Designing a minibinder for a DUF2268 domain-containing protein

Our target is a DUF2268 domain-containing protein from Pseudomonadaceae, possibly just one domain of it. The site combines helices and loops, offering leucines and aromatic rings to pack against and backbone groups for hydrogen bonding.

Here is the target: MQYLQLDCPQLQRLLLGTLLCMSSLPTSRRAADAVGPFAIPPRLHTLIWDDYLAFQPDLASKVRGLASQHCFLTDPHAELGYNLGYAAAIAWLVYQRQHMLPKAGASLASLARIWEASYPHRGGHAEDFRRAWRSN

And here is our starting binder, 81 residues long: SLKEVLKTLIKGYKDDNDDSPEAQKRLKNNLSDLFSLIKANGFSGEKLFEEFLKILKDSGLSDDAKEFIIEIFLIVWKALQ

The predicted pose of the binder on its target:
Amino acid sequence: MQYLQLDCPQLQRLLLGTLLCMSSLPTSRRAADAVGPFAIPPRLHTLIWDDYLAFQPDLASKVRGLASQHCFLTDPHAELGYNLGYAAAIAWLVYQRQHMLPKAGASLASLARIWEASYPHRGGHAEDFRRAWRSN
Amino acid sequence: SLKEVLKTLIKGYKDDNDDSPEAQKRLKNNLSDLFSLIKANGFSGEKLFEEFLKILKDSGLSDDAKEFIIEIFLIVWKALQ
């Protein structure tokens, strides 16, 4: 996470809560084609690269550097399934491209509302995020 | 949940060619990234290690593979302390 300067505590809490929540949601509450423990849909993964990172070459180079060269060339969506650092970076960009990053001192309830409003789930609620956090 | 995340990482290692340098590096990096996320949030390393051992016991991996994975876990955890 330090490689991308993602060491803000509240961002790390948001990403951890996202990981815990998405890994515990039933499949009916996630996109059917979502990939990996962050449950990122391939359409959104492609959109982040084509419509966001394509216009930020320094950031794109850093994010690409997290992925393996071999696996990324053969199946870039598969990287979301077995490269936790890369998947976390893409999950961060889900929030960043929407300008939904947490402020310093954000409460767990505020982080849960950010997840509910901006992360790809199907009928998820802020309480799902809070419950996932408390269960760990 | 942390348990489901650990299951996913161990399953990924098992599904790879599990003695390959690539599979070992991937598991090491994944555990390092996971521990970096949990370190600042007060999660117990001992509780996490106990859950990790339970998942390994049920994994179907060889005893040699399990011992190696335990070593990786401990090395990565120690390096992040």

None of the binders we discuss has been made or tested; their structures and binding effects are all computed.

At the outset, the binder's N-terminal end lies against target Leu19, Leu20, Ser23 and Asn136. Its second helix runs from target Tyr82, Leu84 and Gly85 to Leu16 and Trp133. Each design is built on, and compared with, the best so far, which we call the reference. Changes always refer to binder residues.

1. We begin with Asn30Asp and Val76Gln, and predicted binding is much weaker. In the reference, binder Asn30 hydrogen-bonds to the backbone of target Tyr82 and Leu84, while Val76, in the binder's fourth helix, has no steady target contact. Aspartate lacks asparagine's hydrogen-bond donor, which may matter, but the variant cannot be placed reliably on the target and either change could be responsible.

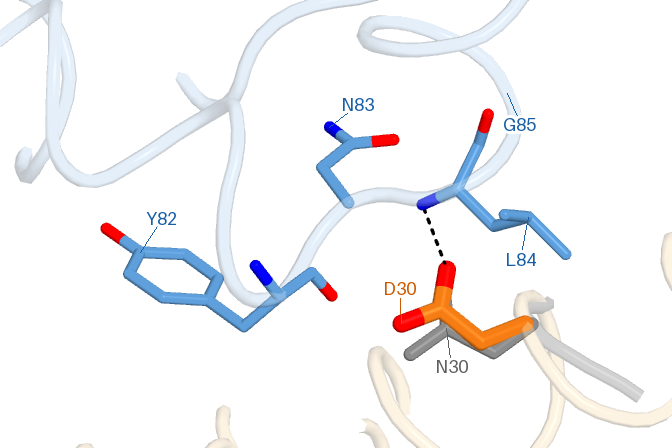
Asn30Asp beside target Tyr82, Asn83, Leu84 and Gly85, with the old side chain gray, the new one orange and target residues blue. The close-ups each come from a single predicted structure, whose polar contacts are dashed; only those that persist from model to model count as bonds in the text.

2. Asn30His with Leu34Met comes out far behind in the prediction. Both original residues sit in the second helix and rest against target Leu84. No dependable complex emerges, so we can only infer that histidine's ring misses the backbone hydrogen bonds, or that flexible methionine fits less well than leucine.

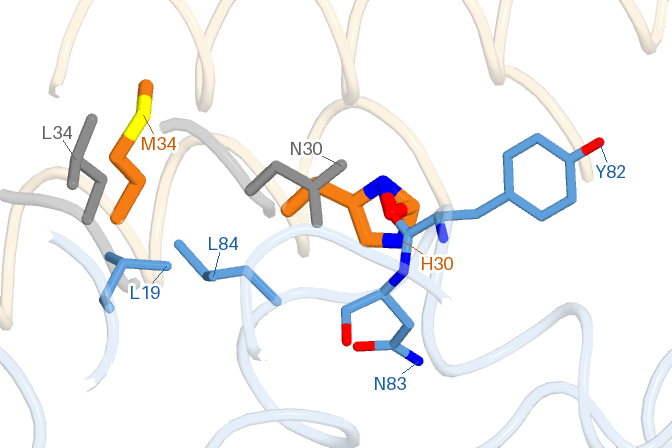
Asn30His and Leu34Met with target Leu19, Tyr82, Asn83 and Leu84.

3. Asp16Met, in the first helix, gives a better predicted binder. Neither the charged aspartate nor the nonpolar methionine touches the target steadily. Elsewhere, binder Arg26 gains a salt bridge to target Glu79, but the contacts don't directly explain the benefit. We carry Met16 forward in a new reference.

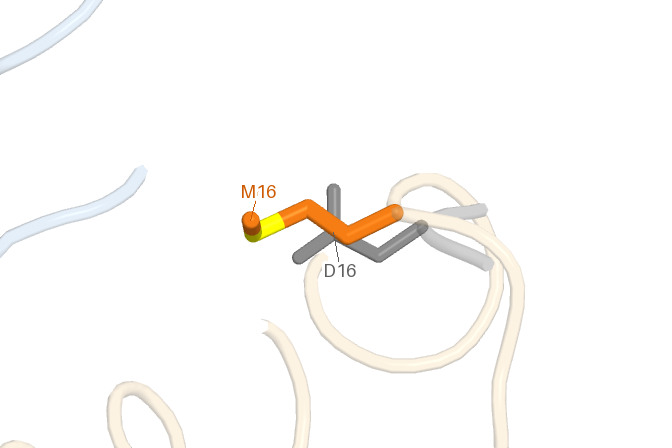
Asp16Met, with no target residue near enough to be drawn.

4. For Arg26Glu, Asp33Ser and Leu34Met, the predicted effect is strongly negative. In the reference, these second-helix positions supply, respectively, the salt bridge to target Glu79, a hydrogen bond to the backbone of Gly85, and packing against Leu84. Glutamate might be repelled by Glu79, though without a trustworthy bound structure we cannot apportion the loss.

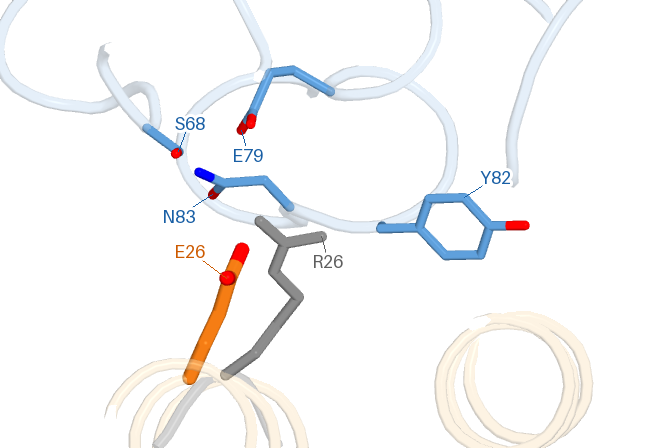
Arg26Glu, overlaid on the earlier design's pose, near target Glu79, Tyr82 and Asn83.

5. Leu2Lys, Arg26Met and Asn41Ile together are expected to hurt. Lysine keeps the contact with target Asn136 but gives up Leu20. Methionine loses the salt bridge and lies against target Tyr82 and Asn83, while isoleucine retains target Leu16 and Trp133. Binder Met16 now reaches target Tyr82, but binder Phe43 loses target Leu16 and Asn136. Thinner packing over the target's leucines is one plausible cause.

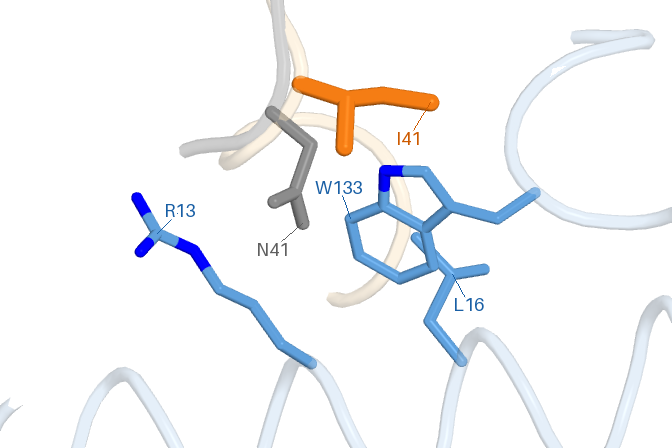
Asn41Ile among target Arg13, Leu16 and Trp133.

6. Next come Ser1Ala, Glu4Trp and Ile38Glu, making a far poorer predicted binder with no clear docking position. Originally, the serine hydrogen-bonds to target Leu20 and Ser23, the glutamate touches Ser23, and the isoleucine covers Leu16. Putting a charge against that leucine is probably costly, although the N-terminal changes may contribute.

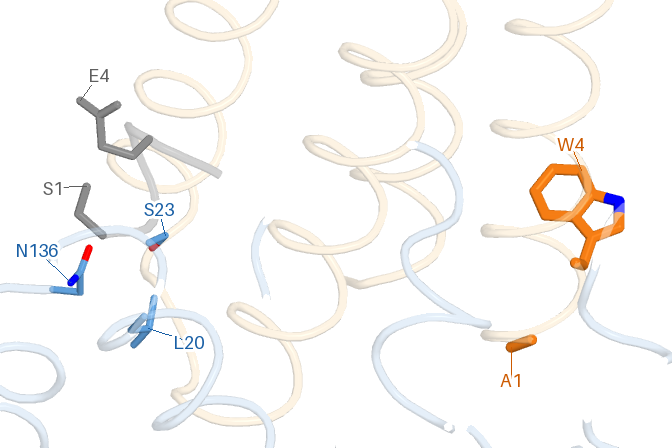
Ser1Ala and Glu4Trp, laid onto the earlier pose, with target Leu20, Ser23 and Asn136.

7. With Glu4Asp, Thr8Lys and Asp18Pro, predicted binding is about the same. The shorter acid still touches target Ser23, and loop position 18 stays out of the interface. Where threonine grazes target Pro37 and Gly81, lysine packs against Ser23 and Pro37 but approaches the positive charge of target Arg30. Packing and repulsion may cancel. We keep the reference.

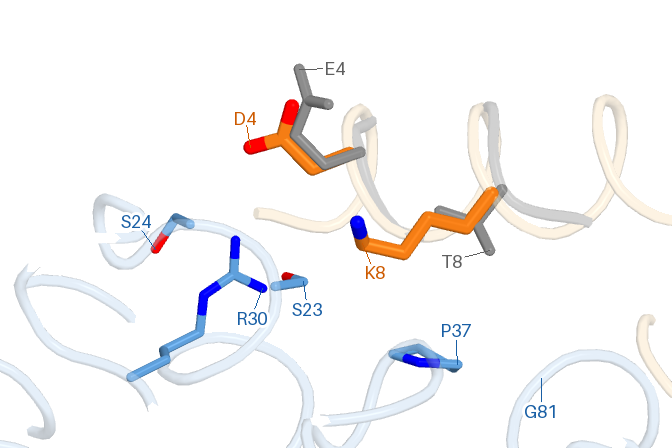
Thr8Lys and Glu4Asp near target Ser23, Arg30, Pro37 and Gly81.

8. Pair Leu2Ile with Thr8Lys, and the design falls far behind in the prediction. Binder Leu2 normally meets target Leu20 and Asn136, but this variant's placement is too uncertain to read. We have just seen the same lysine tolerated in different company, so the combination may be the trouble.

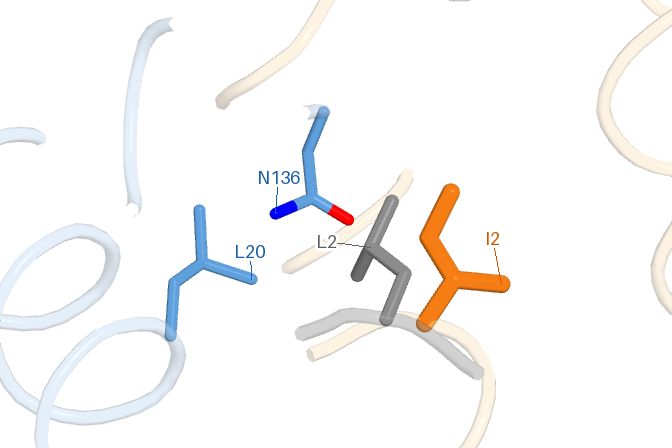
Leu2Ile, superimposed on the earlier pose, beside target Leu20 and Asn136.

9. Ser1Ile, Leu34Phe and Asn41Tyr have a large negative predicted effect. The original residues meet target Leu20 and Ser23, Leu84, and Leu16 and Trp133, respectively. Every replacement is bulkier, so together they may crowd the interface, but we have no reliable complex in which to check.

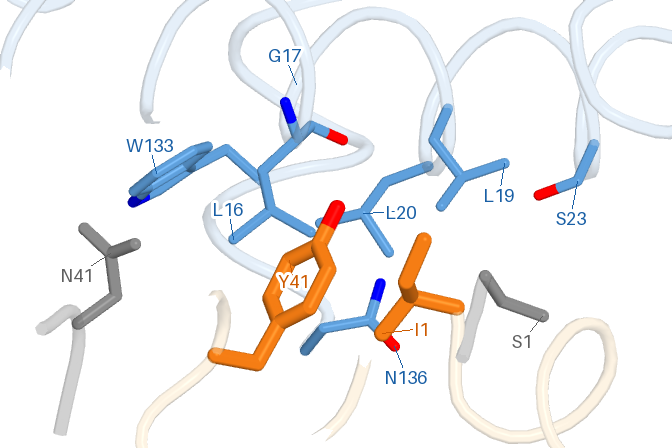
Asn41Tyr and Ser1Ile, set on the earlier pose, with target Leu16, Leu20, Ser23 and Trp133.

10. Now take Leu2Val, Val5Tyr and Asp33Trp: predicted binding is far weaker, and no convincing arrangement appears. In the reference, the leucine contacts target Leu20 and Asn136, the valine sits on Leu19, and the aspartate bonds to the backbone of Gly85. Tyrosine may be too large for valine's place, though nothing isolates that change.

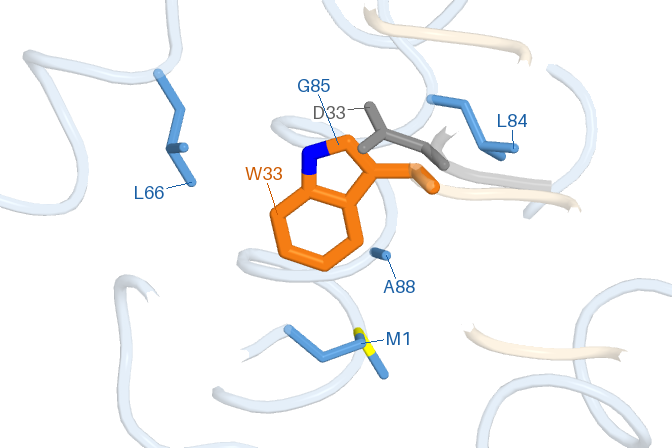
Asp33Trp with target Met1, Leu66, Leu84, Gly85 and Ala88.

11. Leu2Ile plus Asp33Leu comes out roughly level in the prediction. Isoleucine holds on to target Asn136 but loses Leu20. The new leucine trades the hydrogen bond to target Gly85 for packing against Leu84. Meanwhile, binder Leu34 loses target Leu84, and binder Phe43 loses target Leu16. Gains and losses seem to balance, and the reference stands.

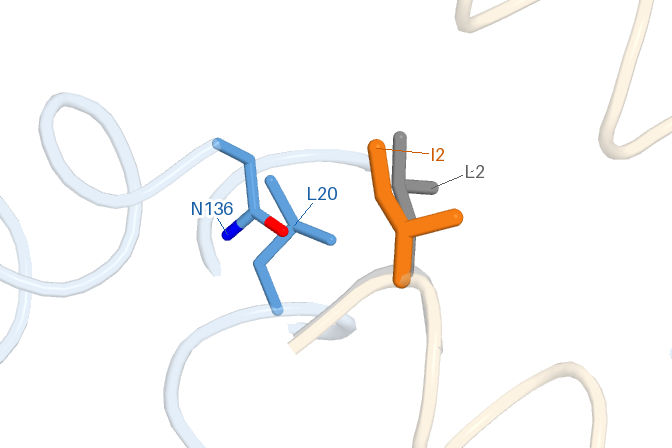
Leu2Ile next to target Leu20 and Asn136.

12. Leu2Ile, Arg26Gln and Ile38Leu leave predicted binding essentially unchanged. Positions 2 and 38 keep their contacts, while glutamine forgoes the salt bridge and lies along target Tyr82 and Asn83. Binder Met16 and Leu37 pick up target Tyr82 and Gln12, respectively, and binder Leu34 leaves target Leu84. The salt bridge thus looks dispensable, but we carry nothing forward.

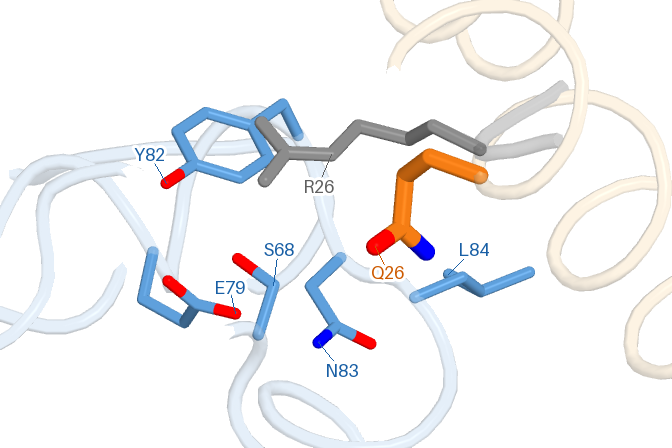
Arg26Gln near target Glu79, Tyr82 and Asn83.

13. Glu4Ile with Leu34Met is expected to hurt considerably. The old side chains touch target Ser23 and Leu84, respectively; the new ones cannot be located with confidence. Each design containing Leu34Met has fared badly, which makes it a suspect, but it always comes with other changes.

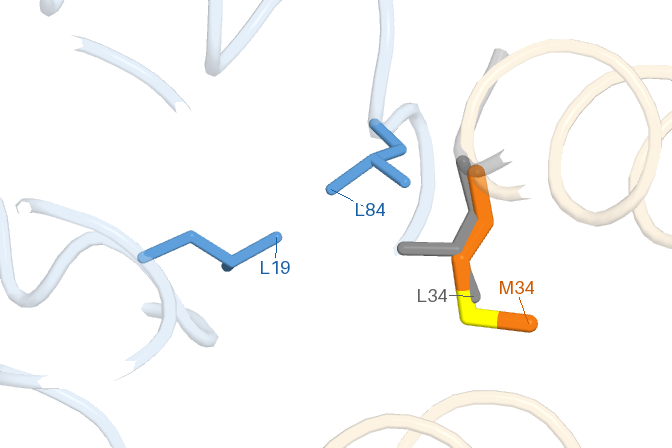
Leu34Met beside target Leu19 and Leu84.

14. Combining Leu2Ile and Leu34Pro yields a much poorer predicted binder, without a credible bound arrangement. Isoleucine at position 2 is tolerated in designs 11 and 12, so proline is the likelier cause. It replaces a leucine that touches target Leu84 and, lacking a backbone amide hydrogen, may distort the second helix.

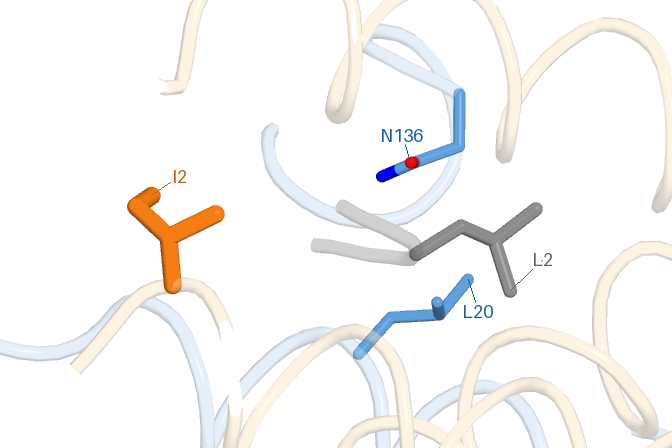
Leu2Ile, overlaid on the earlier pose, with target Leu20 and Asn136.

15. Arg26Gln with Asp33Leu comes out ahead in the prediction. Glutamine rests on target Tyr82 and Asn83, and leucine on target Met1 and Leu84, at the price of the Glu79 salt bridge and Gly85 hydrogen bond. Binder Leu9, Met16 and Leu37 gain target Leu84, Tyr82 and Gln12, respectively, although binder Leu34 loses Leu84. Broader packing apparently outweighs the lost polar bonds. Both changes enter the reference, and we cannot separate their contributions.

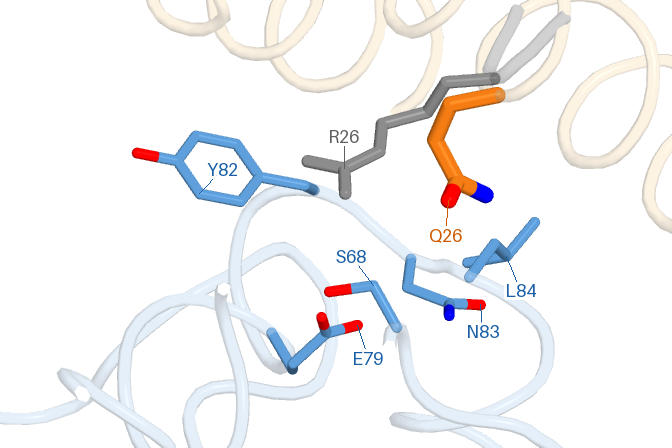
Arg26Gln with target Ser68, Glu79, Tyr82, Asn83 and Leu84.

16. Add Ser1Ala, Leu34Phe and Ile38Leu, and predicted binding is stronger. Alanine replaces serine's hydrogen bonds with packing against target Leu20, which binder Leu2 releases. Phenylalanine engages target Leu19, which its predecessor only brushes, and position 38 regains a lapsed contact with target Leu16. Binder Gln26 also gains a hydrogen bond to target Asn83. Better coverage of the leucines may explain the result, and we keep all three changes. Notice that Ser1Ala and Leu34Phe each appeared in a much poorer design: context matters.

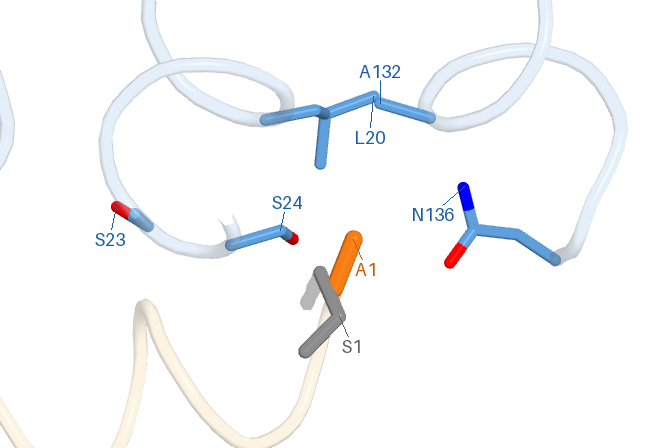
Ser1Ala near target Leu20, Ser23 and Asn136.

17. The predicted effect of Asn30Ile, Leu33Gln and Phe43Met is sharply negative, leaving the binder's position unresolved. Isoleucine cannot make asparagine's side-chain hydrogen bonds to the target backbone, and glutamine puts a polar group where leucine meets target Leu84. Methionine removes a ring that contacts target Leu16, Leu20, Trp133 and Asn136. Any of these could account for the loss.

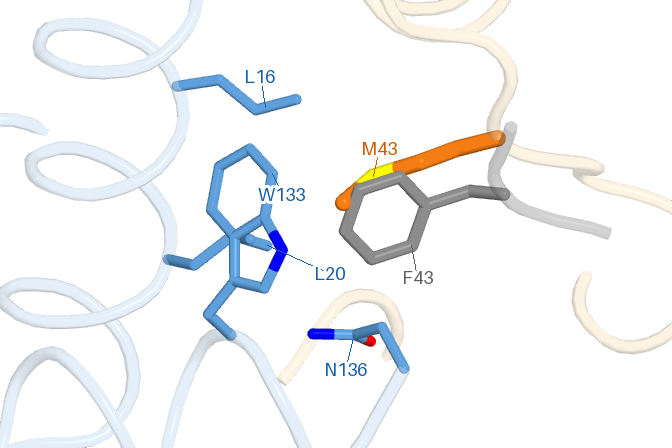
Phe43Met among target Leu16, Leu20, Trp133 and Asn136.

18. With Thr8Leu, Met16Asn and Phe43Ser, predicted binding is much weaker. Leucine keeps target Pro37 and adds Ser23, while asparagine keeps target Tyr82 but loses His70. The biggest difference is in the loop, where serine abandons phenylalanine's packing and only skims target Asn136. Uncovering that hydrophobic patch is the likeliest explanation, though losing Met16 may add to it.

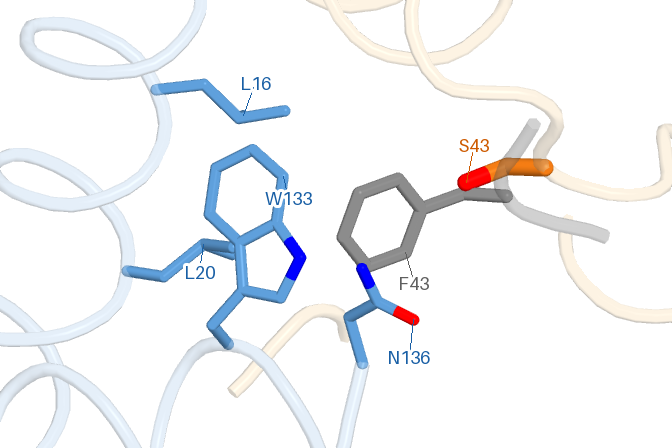
Phe43Ser with target Leu16, Leu20, Trp133 and Asn136.

Our best overall is therefore design 16, carrying Ser1Ala, Asp16Met, Arg26Gln, Asp33Leu, Leu34Phe and Ile38Leu. It is a far better predicted binder than the start, with a confidently modelled interface.

Here is its sequence: ALKEVLKTLIKGYKDMNDDSPEAQKQLKNNLSLFFSLLKANGFSGEKLFEEFLKILKDSGLSDDAKEFIIEIFLIVWKALQ

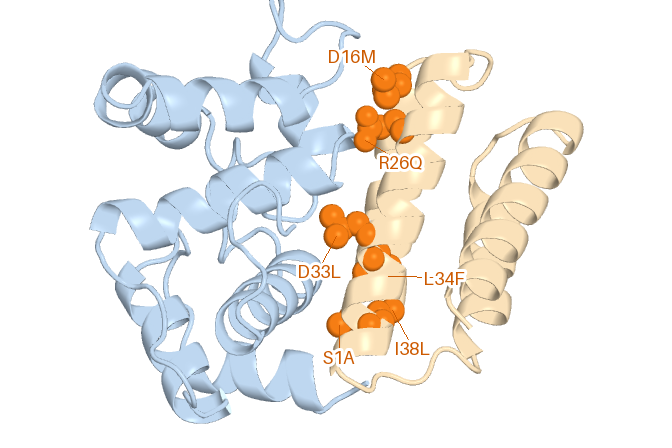
The whole final complex, with the target pale blue, the binder pale orange and side chains that differ from the start as orange spheres.

So what does this target want? Over target Leu16, Leu19 and Leu20, the predictions favor nonpolar side chains: small ones at binder Ala1 and Val5, larger ones at Phe34 and Leu38, and an aromatic ring at loop residue Phe43. That ring also joins binder Asn41 against target Trp133, and binder Leu2 against target Asn136.

Around target Tyr82 to Leu84, they favor neutral hydrogen-bonding groups surrounded by hydrophobic packing. Binder Asn30 bonds to the target backbone and Gln26 to target Asn83, while binder Leu9, Met16 and Leu33 provide the packing. Of the retained changes, only Asp16Met shows its predicted benefit alone.

The predictions argue against replacing binder Asn30 or Phe43, putting a charge at position 2 or 38 beside the target's leucines, using proline or methionine at 34, and enlarging positions 1, 34 and 41 all at once. Those cautions come from combined changes, so treat them as inferences. Overall, the predictions favor covering the leucines closely while preserving the hydrogen bonds from binder Asn30.